Fitting an antibody Fv to DNA primase

The starting design was an antibody Fv, modelled with loops from its heavy chain (HC) and light chain (LC) resting against a largely helical surface of DNA primase from Pseudomonadota. Every structure here was predicted, and every effect on binding was a computational judgement of the modelled interface, not a measurement.

Target sequence: MNKSVNRFKSGFNAALLPSAAQYYRKQGLILKGGGEWKSAICPFHPDTKPSLRLRLDSGSFKCMACGAHGGDIVAFHMKRYNLDFVSAVKELGAWRHG

Starting design: VH: QVQLVQSGAEVKKPGASVKVSCKASGYTRILRGISWVRQAPGQGLEWMGVIYNPRQIRYAQKLQGRVTMTTDTSTSTAYMELRSLRSDDTAVYYCARSFIYDMDVWGQGTTVTVSS VL: DIQMTQSPSSLSASVGDRVTITCRASEDIENDLSWYQQKPGKAPKLLIYAASKLKTGVPSRFSGSGSGTDFTLTISSLQPEDFATYYCQQDYELITFGQGTKLEIK

The two are predicted to dock like this:
Amino acid sequence: MNKSVNRFKSGFNAALLPSAAQYYRKQGLILKGGGEWKSAICPFHPDTKPSLRLRLDSGSFKCMACGAHGGDIVAFHMKRYNLDFVSAVKELGAWRHG
Amino acid sequence: QVQLVQSGAEVKKPGASVKVSCKASGYTRILRGISWVRQAPGQGLEWMGVIYNPRQIRYAQKLQGRVTMTTDTSTSTAYMELRSLRSDDTAVYYCARSFIYDMDVWGQGTTVTVSS
Amino acid sequence: DIQMTQSPSSLSASVGDRVTITCRASEDIENDLSWYQQKPGKAPKLLIYAASKLKTGVPSRFSGSGSGTDFTLTISSLQPEDFATYYCQQDYELITFGQGTKLEIK
Repeated sequence: MNKSVNRFKSGFNAALLPSAAQYYRKQGLILKGGGEWKSAICPFHPDTKPSLRLRLDSGSFKCMACGAHGGDIVAFHMKRYNLDFVSAVKELGAWRHG
Repeated sequence: QVQLVQSGAEVKKPGASVKVSCKASGYTRILRGISWVRQAPGQGLEWMGVIYNPRQIRYAQKLQGRVTMTTDTSTSTAYMELRSLRSDDTAVYYCARSFIYDMDVWGQGTTVTVSS
Repeated sequence: DIQMTQSPSSLSASVGDRVTITCRASEDIENDLSWYQQKPGKAPKLLIYAASKLKTGVPSRFSGSGSGTDFTLTISSLQPEDFATYYCQQDYELITFGQGTKLEIK
């Protein structure tokens, strides 16, 4: 029902996420391109050329070769490491402890 | 709680190789970004490289060609191998988890002594 | 490589003093700067990340500031346990450490 019951209760807080730029640099990706979409070697399949497209503002990503995609860094983290949502946001430091 | 436990001290001759292990223990078993950092006696910290995953590995330029970093996900263990050892490779070698928030978890260090 | 230069290389101070250590990057690293404390015989300990964010459990007398190329670590009231060597570290492009600053307590 309502997810924001108490300020001291544990839960996801999007304001605690790292920026998309900070997150993607920490993934060891070599980012190419000067436009809205950066390119990198895709970590989701055996990739030999930069087929992954991602945005440093929103965290949105899409691999033009294997189709891996998502709207933000949480989606990327979940897919990259096969994590459920709660586990992913805890690793990203966005889980507020009471 | 998360710990990084490293293999024991090593004494090597010049020209040999050394392979140091770094095992994650506690509740996290999957390594997500391990840096290796060394410190010669009385000196500062020197970053050696980072392995984010098997396909995303970056080495410090001065060590390129002599160092190999790997992981074994089944044992939650990272490895650093340094080849063609010289006396100036004598140092304490640390592994550290470089995930999201810089190096927030460090191993205890492994002393490697290179002497003839 | 991005070079990180710390000042001073060493300093002596008394308990209660305000201490400032600086770190300069050879190019703009935004806020991708961390500070570590290392005591003899021990692994380094993270104090500050993202230039100014205090790691959980680190005393509030430690603070960080700066962005771009010039960064500062401040200890507002020095305590005896703050005797250590301090390192800055960038991770904007690969990783490099400053050469360290030894803080000696008088």

Numbering runs sequentially along each chain, and residues without an HC or LC prefix belong to the target. In CDR-H3, HC Ile100 nestled among Pro18, Tyr23 and Leu92 and made a backbone hydrogen bond to Lys26, while HC Phe99 lay against His77 and Glu91. HC Arg32 leaned on Tyr81 and paired with Glu91, and HC Tyr52 covered Gln27 and Gly28. LC Glu30 and LC Asp32 formed salt bridges with Arg25, as LC Asp91 did with Lys26. Each round tested replacements on the best design so far, the incumbent.

Round 1 combined HC p.Tyr52Asn with HC p.Ile100Glu, and predicted binding was reduced. The variant could not be placed reliably on the target. Losing an aromatic ring and bringing a charge to a nonpolar patch were both plausible causes.

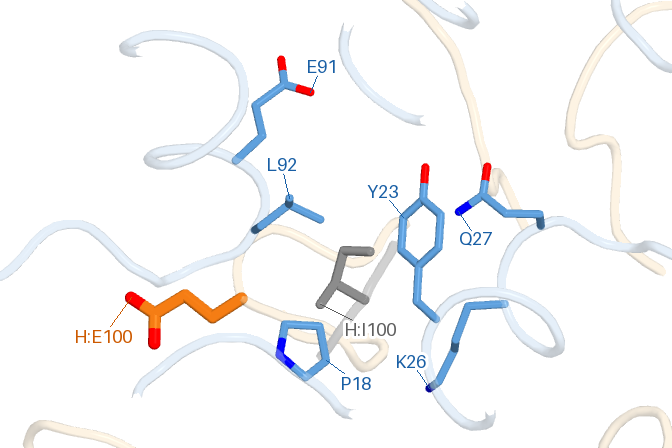
HC p.Ile100Glu is overlaid on the earlier pose near Pro18, Tyr23 and Leu92, with the old side chain gray, the new one orange and target residues blue. Throughout, dashed lines are the polar contacts of just the one model drawn; a bond that most other predictions lack is treated as absent in the text.

In round 2, HC p.Tyr52Arg, HC p.Phe99Asp and HC p.Ile100Trp together underperformed in silico. Again no trustworthy pose emerged. Aromatic contacts had been exchanged for charges and HC position 100 had grown much bulkier, but the effects could not be separated.

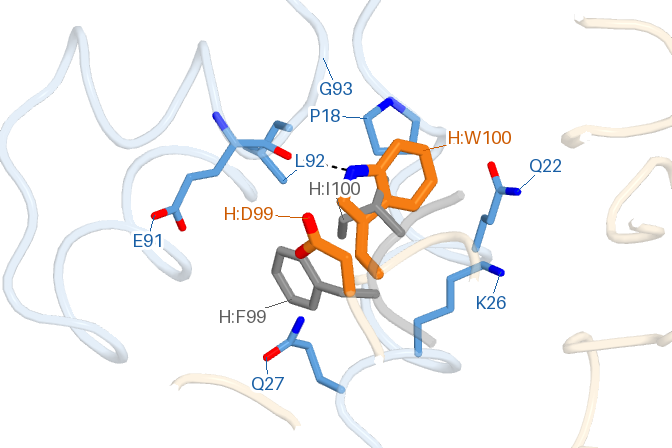
HC p.Ile100Trp and HC p.Phe99Asp are shown with Pro18, Lys26, Glu91 and Leu92.

Round 3 paired HC p.Tyr101Trp with LC p.Lys53Arg, and predicted affinity was higher. The tyrosine had only grazed the target, whereas tryptophan lay against Pro18 and Gln22 and hydrogen-bonded to the Leu92 backbone. In CDR-L2, the lysine had held no lasting contact, but arginine rested on Leu16 and bonded to its backbone. Either gain could have contributed, and both replacements entered the incumbent.

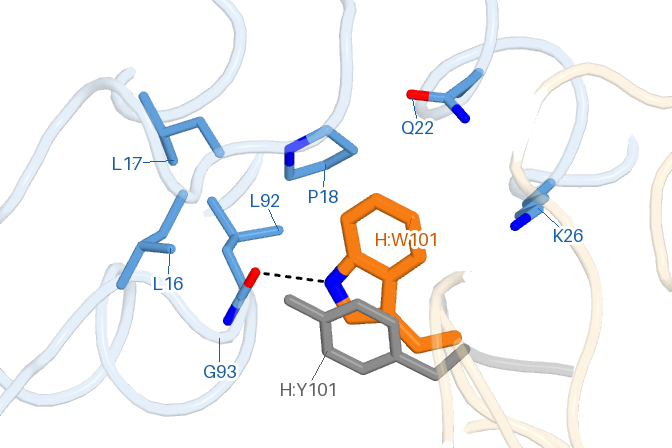
HC p.Tyr101Trp is shown with Pro18, Gln22 and Leu92.

Round 4 tested HC p.Trp101Met alone, with a negative predicted effect. Methionine merely brushed Gly93, giving up the tryptophan's contacts, and the salt bridge from LC Asp32 to Lys26 disappeared. Hydrophobicity alone seemed insufficient here without the broad indole ring and its hydrogen-bond donor.

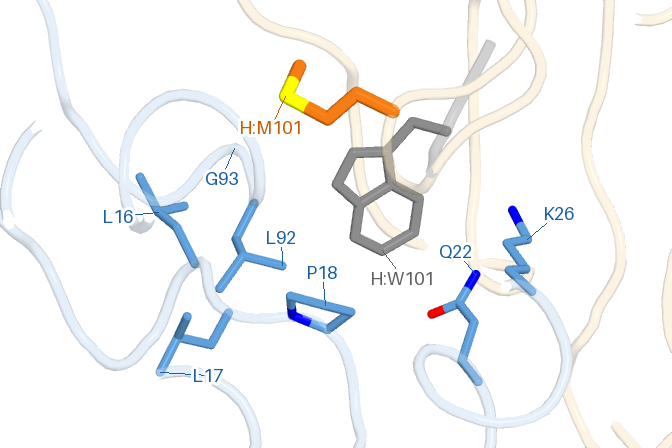
HC p.Trp101Met is shown with Pro18, Gln22, Leu92 and Gly93.

With LC p.Arg53Tyr in round 5, predicted affinity was lower. Tyrosine preserved the packing against Leu16 but lost the bond to its backbone, suggesting that arginine's long reach and polar tip mattered. A bond gained between HC Arg55 and the Asp47 backbone did not compensate.

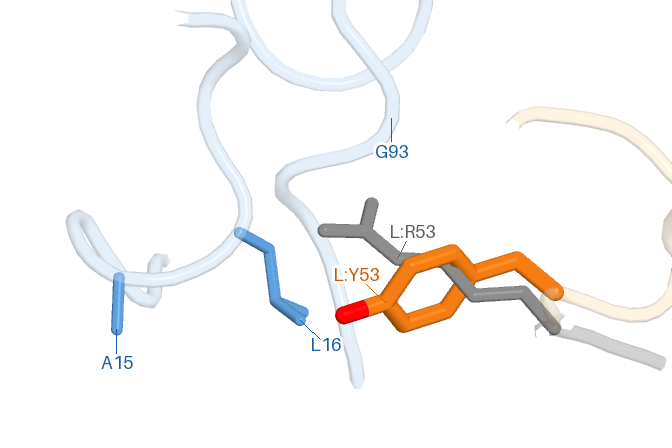
LC p.Arg53Tyr is shown with Ala15, Leu16 and Gly93.

Round 6 brought HC p.Tyr52Gly and HC p.Ile100Thr, which underperformed in silico. Glycine left the contact with Gly28 vacant. Threonine lay against Glu91, abandoning Pro18, Tyr23, Leu92 and the backbone bond to Lys26. Its hydroxyl may have suited that patch poorly, although the missing tyrosine could also have been responsible.

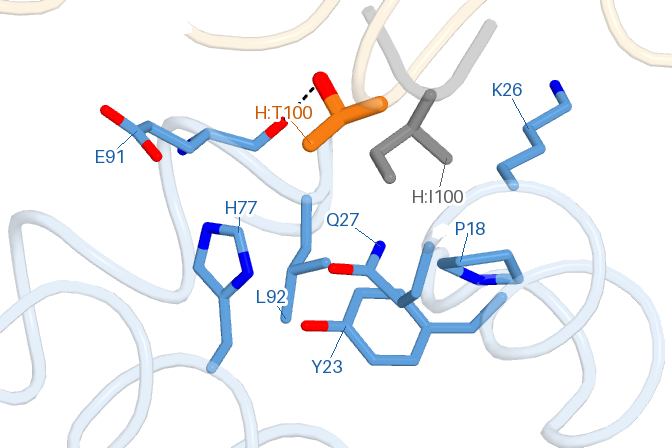
HC p.Ile100Thr is shown with Pro18, Tyr23, Glu91 and Leu92.

Round 7 isolated HC p.Ile100Glu, and predicted binding was reduced. Glutamate lost the isoleucine's contacts and only skimmed Glu91, while HC Trp101 shifted from Gln22 toward Leu92. A carboxylate was probably a poor match for a nonpolar site with an acidic neighbour.

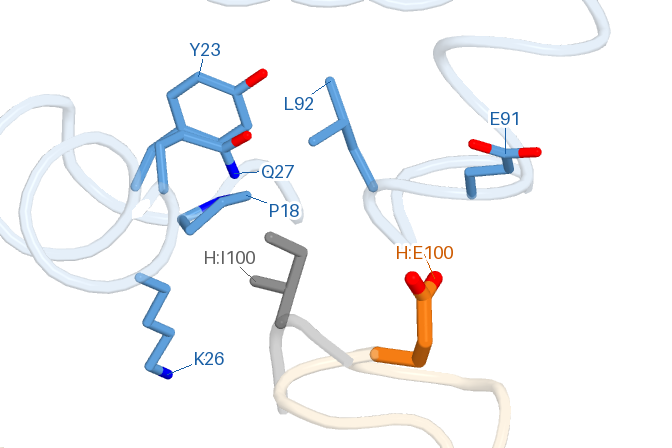
HC p.Ile100Glu is shown with Pro18, Tyr23, Glu91 and Leu92.

In round 8, HC p.Arg32Glu left predicted binding essentially unchanged, and the incumbent stayed. The charge reversal removed the salt bridge to Glu91 and most of the contact with Tyr81. HC Arg29 settled against Tyr81, perhaps compensating, but the bridge appeared dispensable in this design.

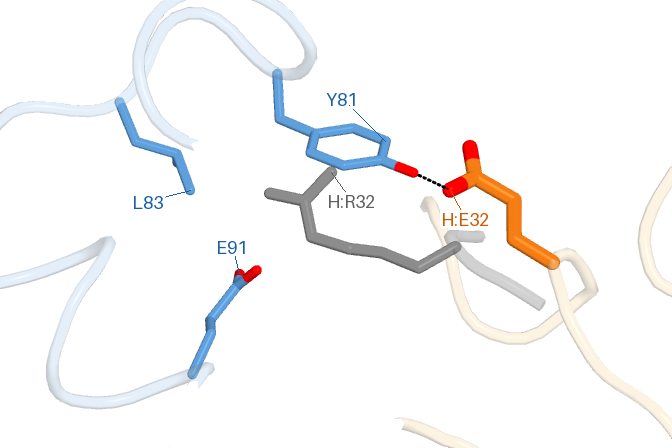
HC p.Arg32Glu is shown with Tyr81, Leu83 and Glu91.

Round 9 tried HC p.Arg32Lys, whose predicted effect was neutral, so arginine remained. Lysine, similarly long and positive, reproduced the contact with Tyr81 and the salt bridge to Glu91. This CDR-H1 position had now tolerated either charge.

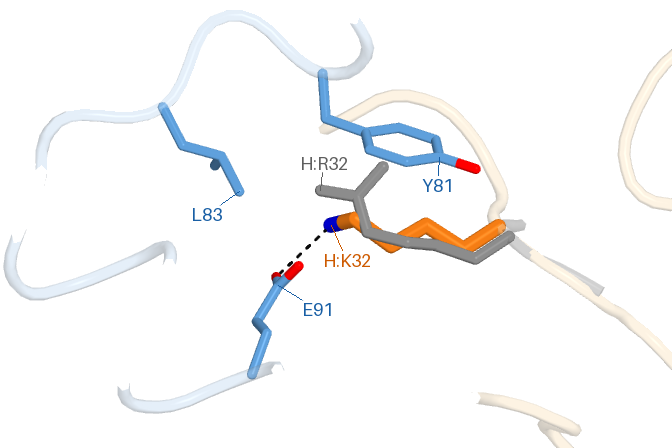
HC p.Arg32Lys is shown with Tyr81, Leu83 and Glu91.

HC p.Ile100Val, in round 10, outperformed the incumbent in silico and was retained. Valine, one methylene smaller, kept Pro18, Tyr23, Leu92 and the backbone bond to Lys26. Elsewhere, HC Ile30 reached Tyr81 and HC Arg55 bonded to the Asp47 backbone, while HC Phe99 left His77 and LC Asp91 lost its bridge to Lys26. The smaller side chain may have eased the fit, but these mixed changes offered no clear explanation.

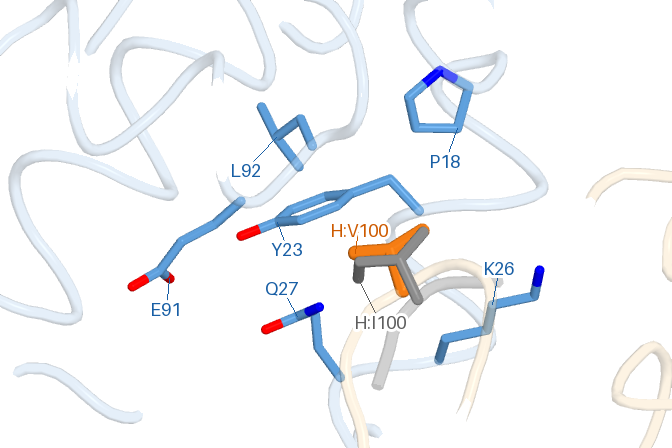
HC p.Ile100Val is shown with Pro18, Tyr23, Lys26 and Leu92.

Round 11 combined HC p.Leu31Ile, HC p.Arg32Asn and LC p.Arg53Lys, and predicted affinity was much lower. HC position 31 lost its faint touch on Tyr81, and the asparagine scarcely reached that ring and made no bridge to Glu91. The LC lysine only grazed Leu16, without arginine's backbone bond. HC Val100 also lost its bond to Lys26. With several sites loosened together, no single replacement could be blamed.

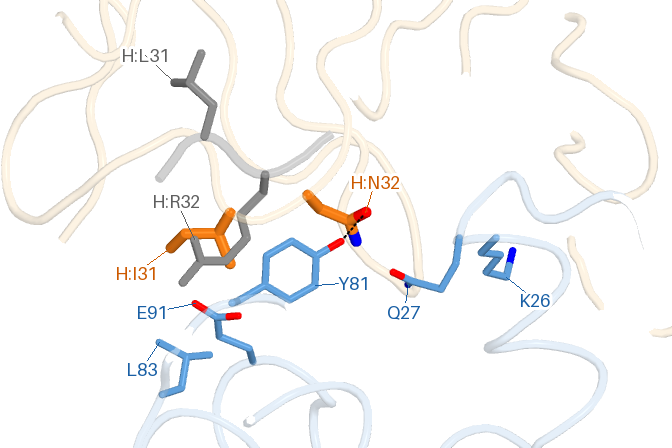
HC p.Arg32Asn and HC p.Leu31Ile are shown with Tyr81, Leu83 and Glu91.

For HC p.Asn53Tyr with HC p.Phe99Ile in round 12, the predicted effect was positive, and both were carried forward. In CDR-H2, the asparagine had hardly met Arg80, whereas the tyrosine made a backbone hydrogen bond to it. Isoleucine kept phenylalanine's contact with Glu91 and added a backbone bond to Gln27. HC Pro54 and HC Gln56 reached Pro43 and Gly28, respectively, and LC Asp91 regained Lys26 as a salt-bridge partner. The benefit may therefore have come from better seating of the loops.

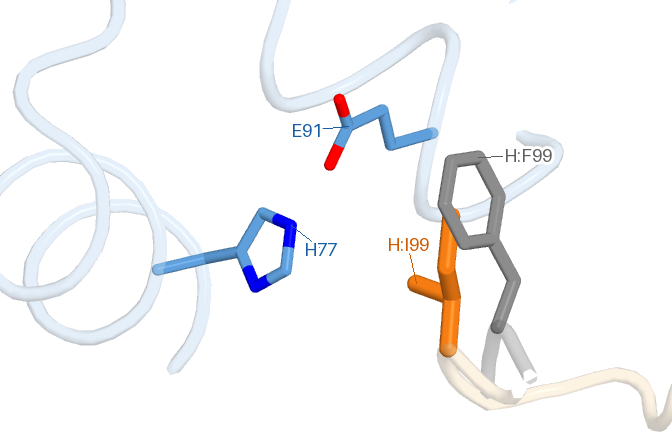
HC p.Phe99Ile is shown with His77 and Glu91.

Round 13 introduced HC p.Gly33Asp, HC p.Ser98Tyr and HC p.Ile99Arg, and predicted binding was improved, making this variant the incumbent. Where glycine had offered almost nothing, aspartate lay against Tyr81 and hydrogen-bonded to it. Arginine gave up the backbone bond to Gln27 but added a salt bridge to Glu91. The new tyrosine only brushed Lys26, which the serine had not reached. HC Tyr53 also settled against Tyr81, and HC Trp101 against Lys26. Better polar pairing was a plausible explanation, though no replacement was isolated.

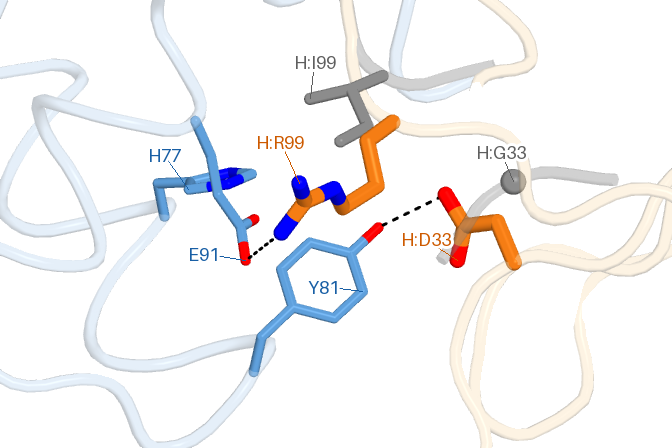
HC p.Ile99Arg and HC p.Gly33Asp are shown with His77, Tyr81 and Glu91.

In round 14, HC p.Tyr53Phe with LC p.Tyr92Asn made no appreciable difference to predicted affinity, and neither was kept. Phenylalanine preserved the contacts with Arg80 and Tyr81, suggesting that the hydroxyl was unnecessary. Asparagine kept the backbone bond to Arg25 without the ring's packing, and LC Asp32 lost its bridge to Arg25, apparently at little net cost.

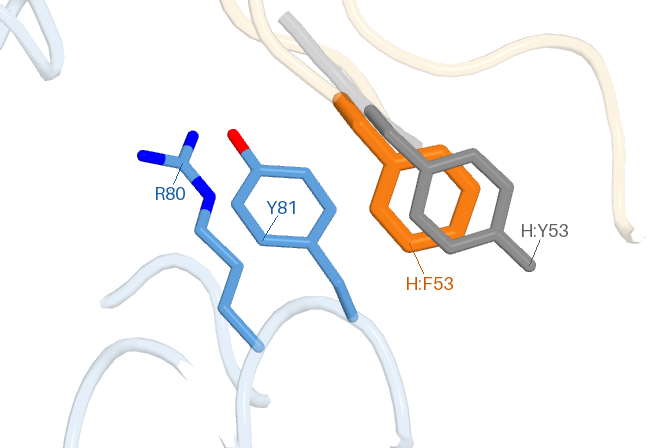
HC p.Tyr53Phe is shown with Arg80 and Tyr81.

Round 15 joined HC p.Tyr53Glu to HC p.Trp101Ile, and the pair underperformed in silico. Despite its opposite charge, glutamate hardly engaged Arg80 and lost Tyr81. Isoleucine only skimmed Glu91 and Gly93, surrendering tryptophan's contacts, and HC Val100 lost its bond to Lys26. Removing either ring could have loosened the interface.

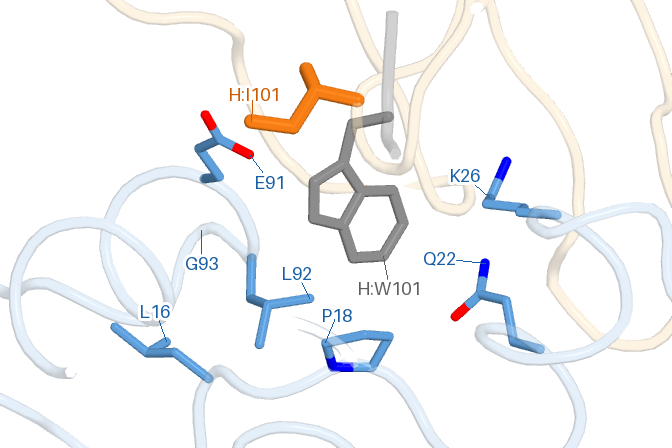
HC p.Trp101Ile is shown with Pro18, Gln22, Glu91 and Gly93.

With HC p.Trp101Met and LC p.Asp91Thr in round 16, predicted binding was sharply reduced. Methionine again made only glancing contacts, from Lys90 to Gly93. Threonine replaced the salt bridge to Lys26 with a hydrogen bond. The drop exceeded that for methionine alone, hinting that the acidic group mattered, although the incumbent had changed since round 4.

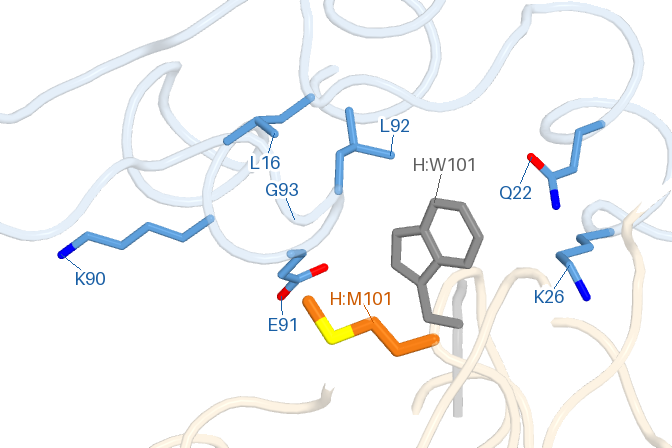
HC p.Trp101Met is shown with Lys26, Lys90, Glu91, Leu92 and Gly93.

Round 17 tested HC p.Asp33Phe with HC p.Trp101Tyr, and the predicted effect was strongly negative. Phenylalanine lay against His77 and Tyr81 but could not supply aspartate's hydrogen bond. Tyrosine retained only Pro18 from tryptophan's footprint. HC Arg99 lost its bridge to Glu91 and HC Tyr53 its bond to Arg80, suggesting that the disturbance had spread.

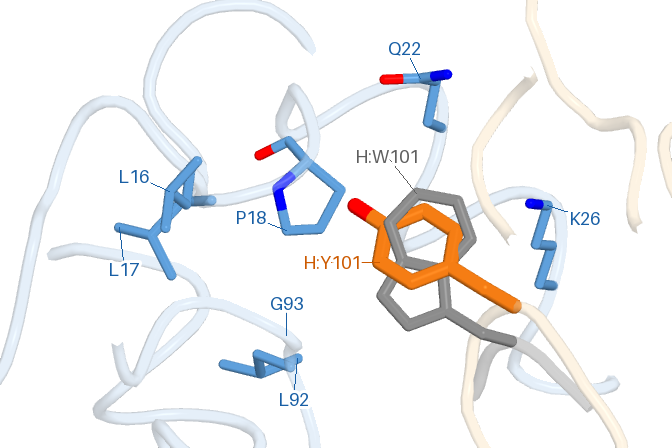
HC p.Trp101Tyr is shown with Pro18, Gln22, Lys26 and Leu92.

In round 18, HC p.Asp33Pro and LC p.Arg53His lowered predicted affinity. Proline stayed against Tyr81 without hydrogen-bonding to it. Histidine, probably too short, made no sustained contact where arginine had bonded to the backbones of Leu16 and Gly93. New bonds to Lys26 elsewhere did not offset these losses.

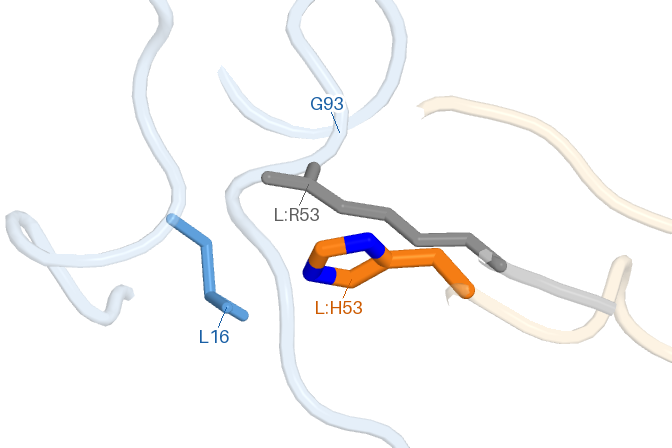
LC p.Arg53His is shown with Leu16 and Gly93.

The best design was thus the one from round 13, which far outperformed the start in silico and had a confidently predicted interface. Relative to the start, it carried HC p.Gly33Asp, HC p.Asn53Tyr, HC p.Ser98Tyr, HC p.Phe99Arg, HC p.Ile100Val, HC p.Tyr101Trp and LC p.Lys53Arg.

Final design: VH: QVQLVQSGAEVKKPGASVKVSCKASGYTRILRDISWVRQAPGQGLEWMGVIYYPRQIRYAQKLQGRVTMTTDTSTSTAYMELRSLRSDDTAVYYCARYRVWDMDVWGQGTTVTVSS VL: DIQMTQSPSSLSASVGDRVTITCRASEDIENDLSWYQQKPGKAPKLLIYAASRLKTGVPSRFSGSGSGTDFTLTISSLQPEDFATYYCQQDYELITFGQGTKLEIK

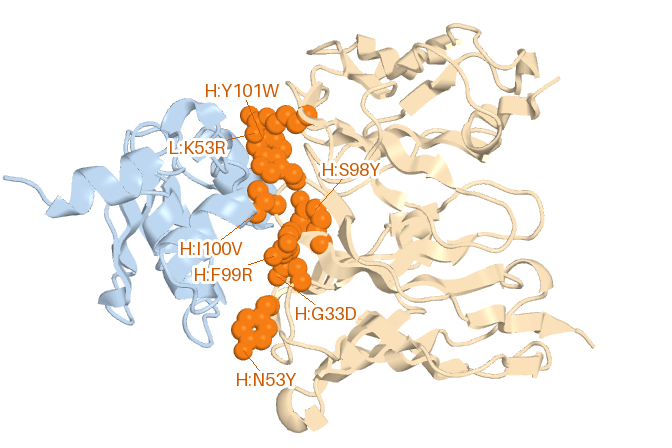
The final complex is shown with the target pale blue, the binder pale orange and side chains differing from the start as orange spheres.

For this target, the predictions favored a compact nonpolar residue at HC position 100, preferably valine, against Tyr23 and Leu92. They favored tryptophan at HC position 101 to span Pro18, Gln22 and Lys26 and bond to the Leu92 backbone, and arginine at LC position 53 to reach the backbones of Leu16 and Gly93. Support from combined replacements pointed to HC Asp33 and an aromatic ring at HC position 53 beside Tyr81, HC Arg99 opposite Glu91, HC Tyr52 over Gln27 and Gly28, and LC Asp91 opposite Lys26. HC position 32 and LC position 92 appeared more forgiving. The predictions argued against an acidic residue at HC position 100 and, less conclusively, a polar or bulky one, against smaller substitutes for HC Trp101, and against giving up the backbone bonds made by LC Arg53.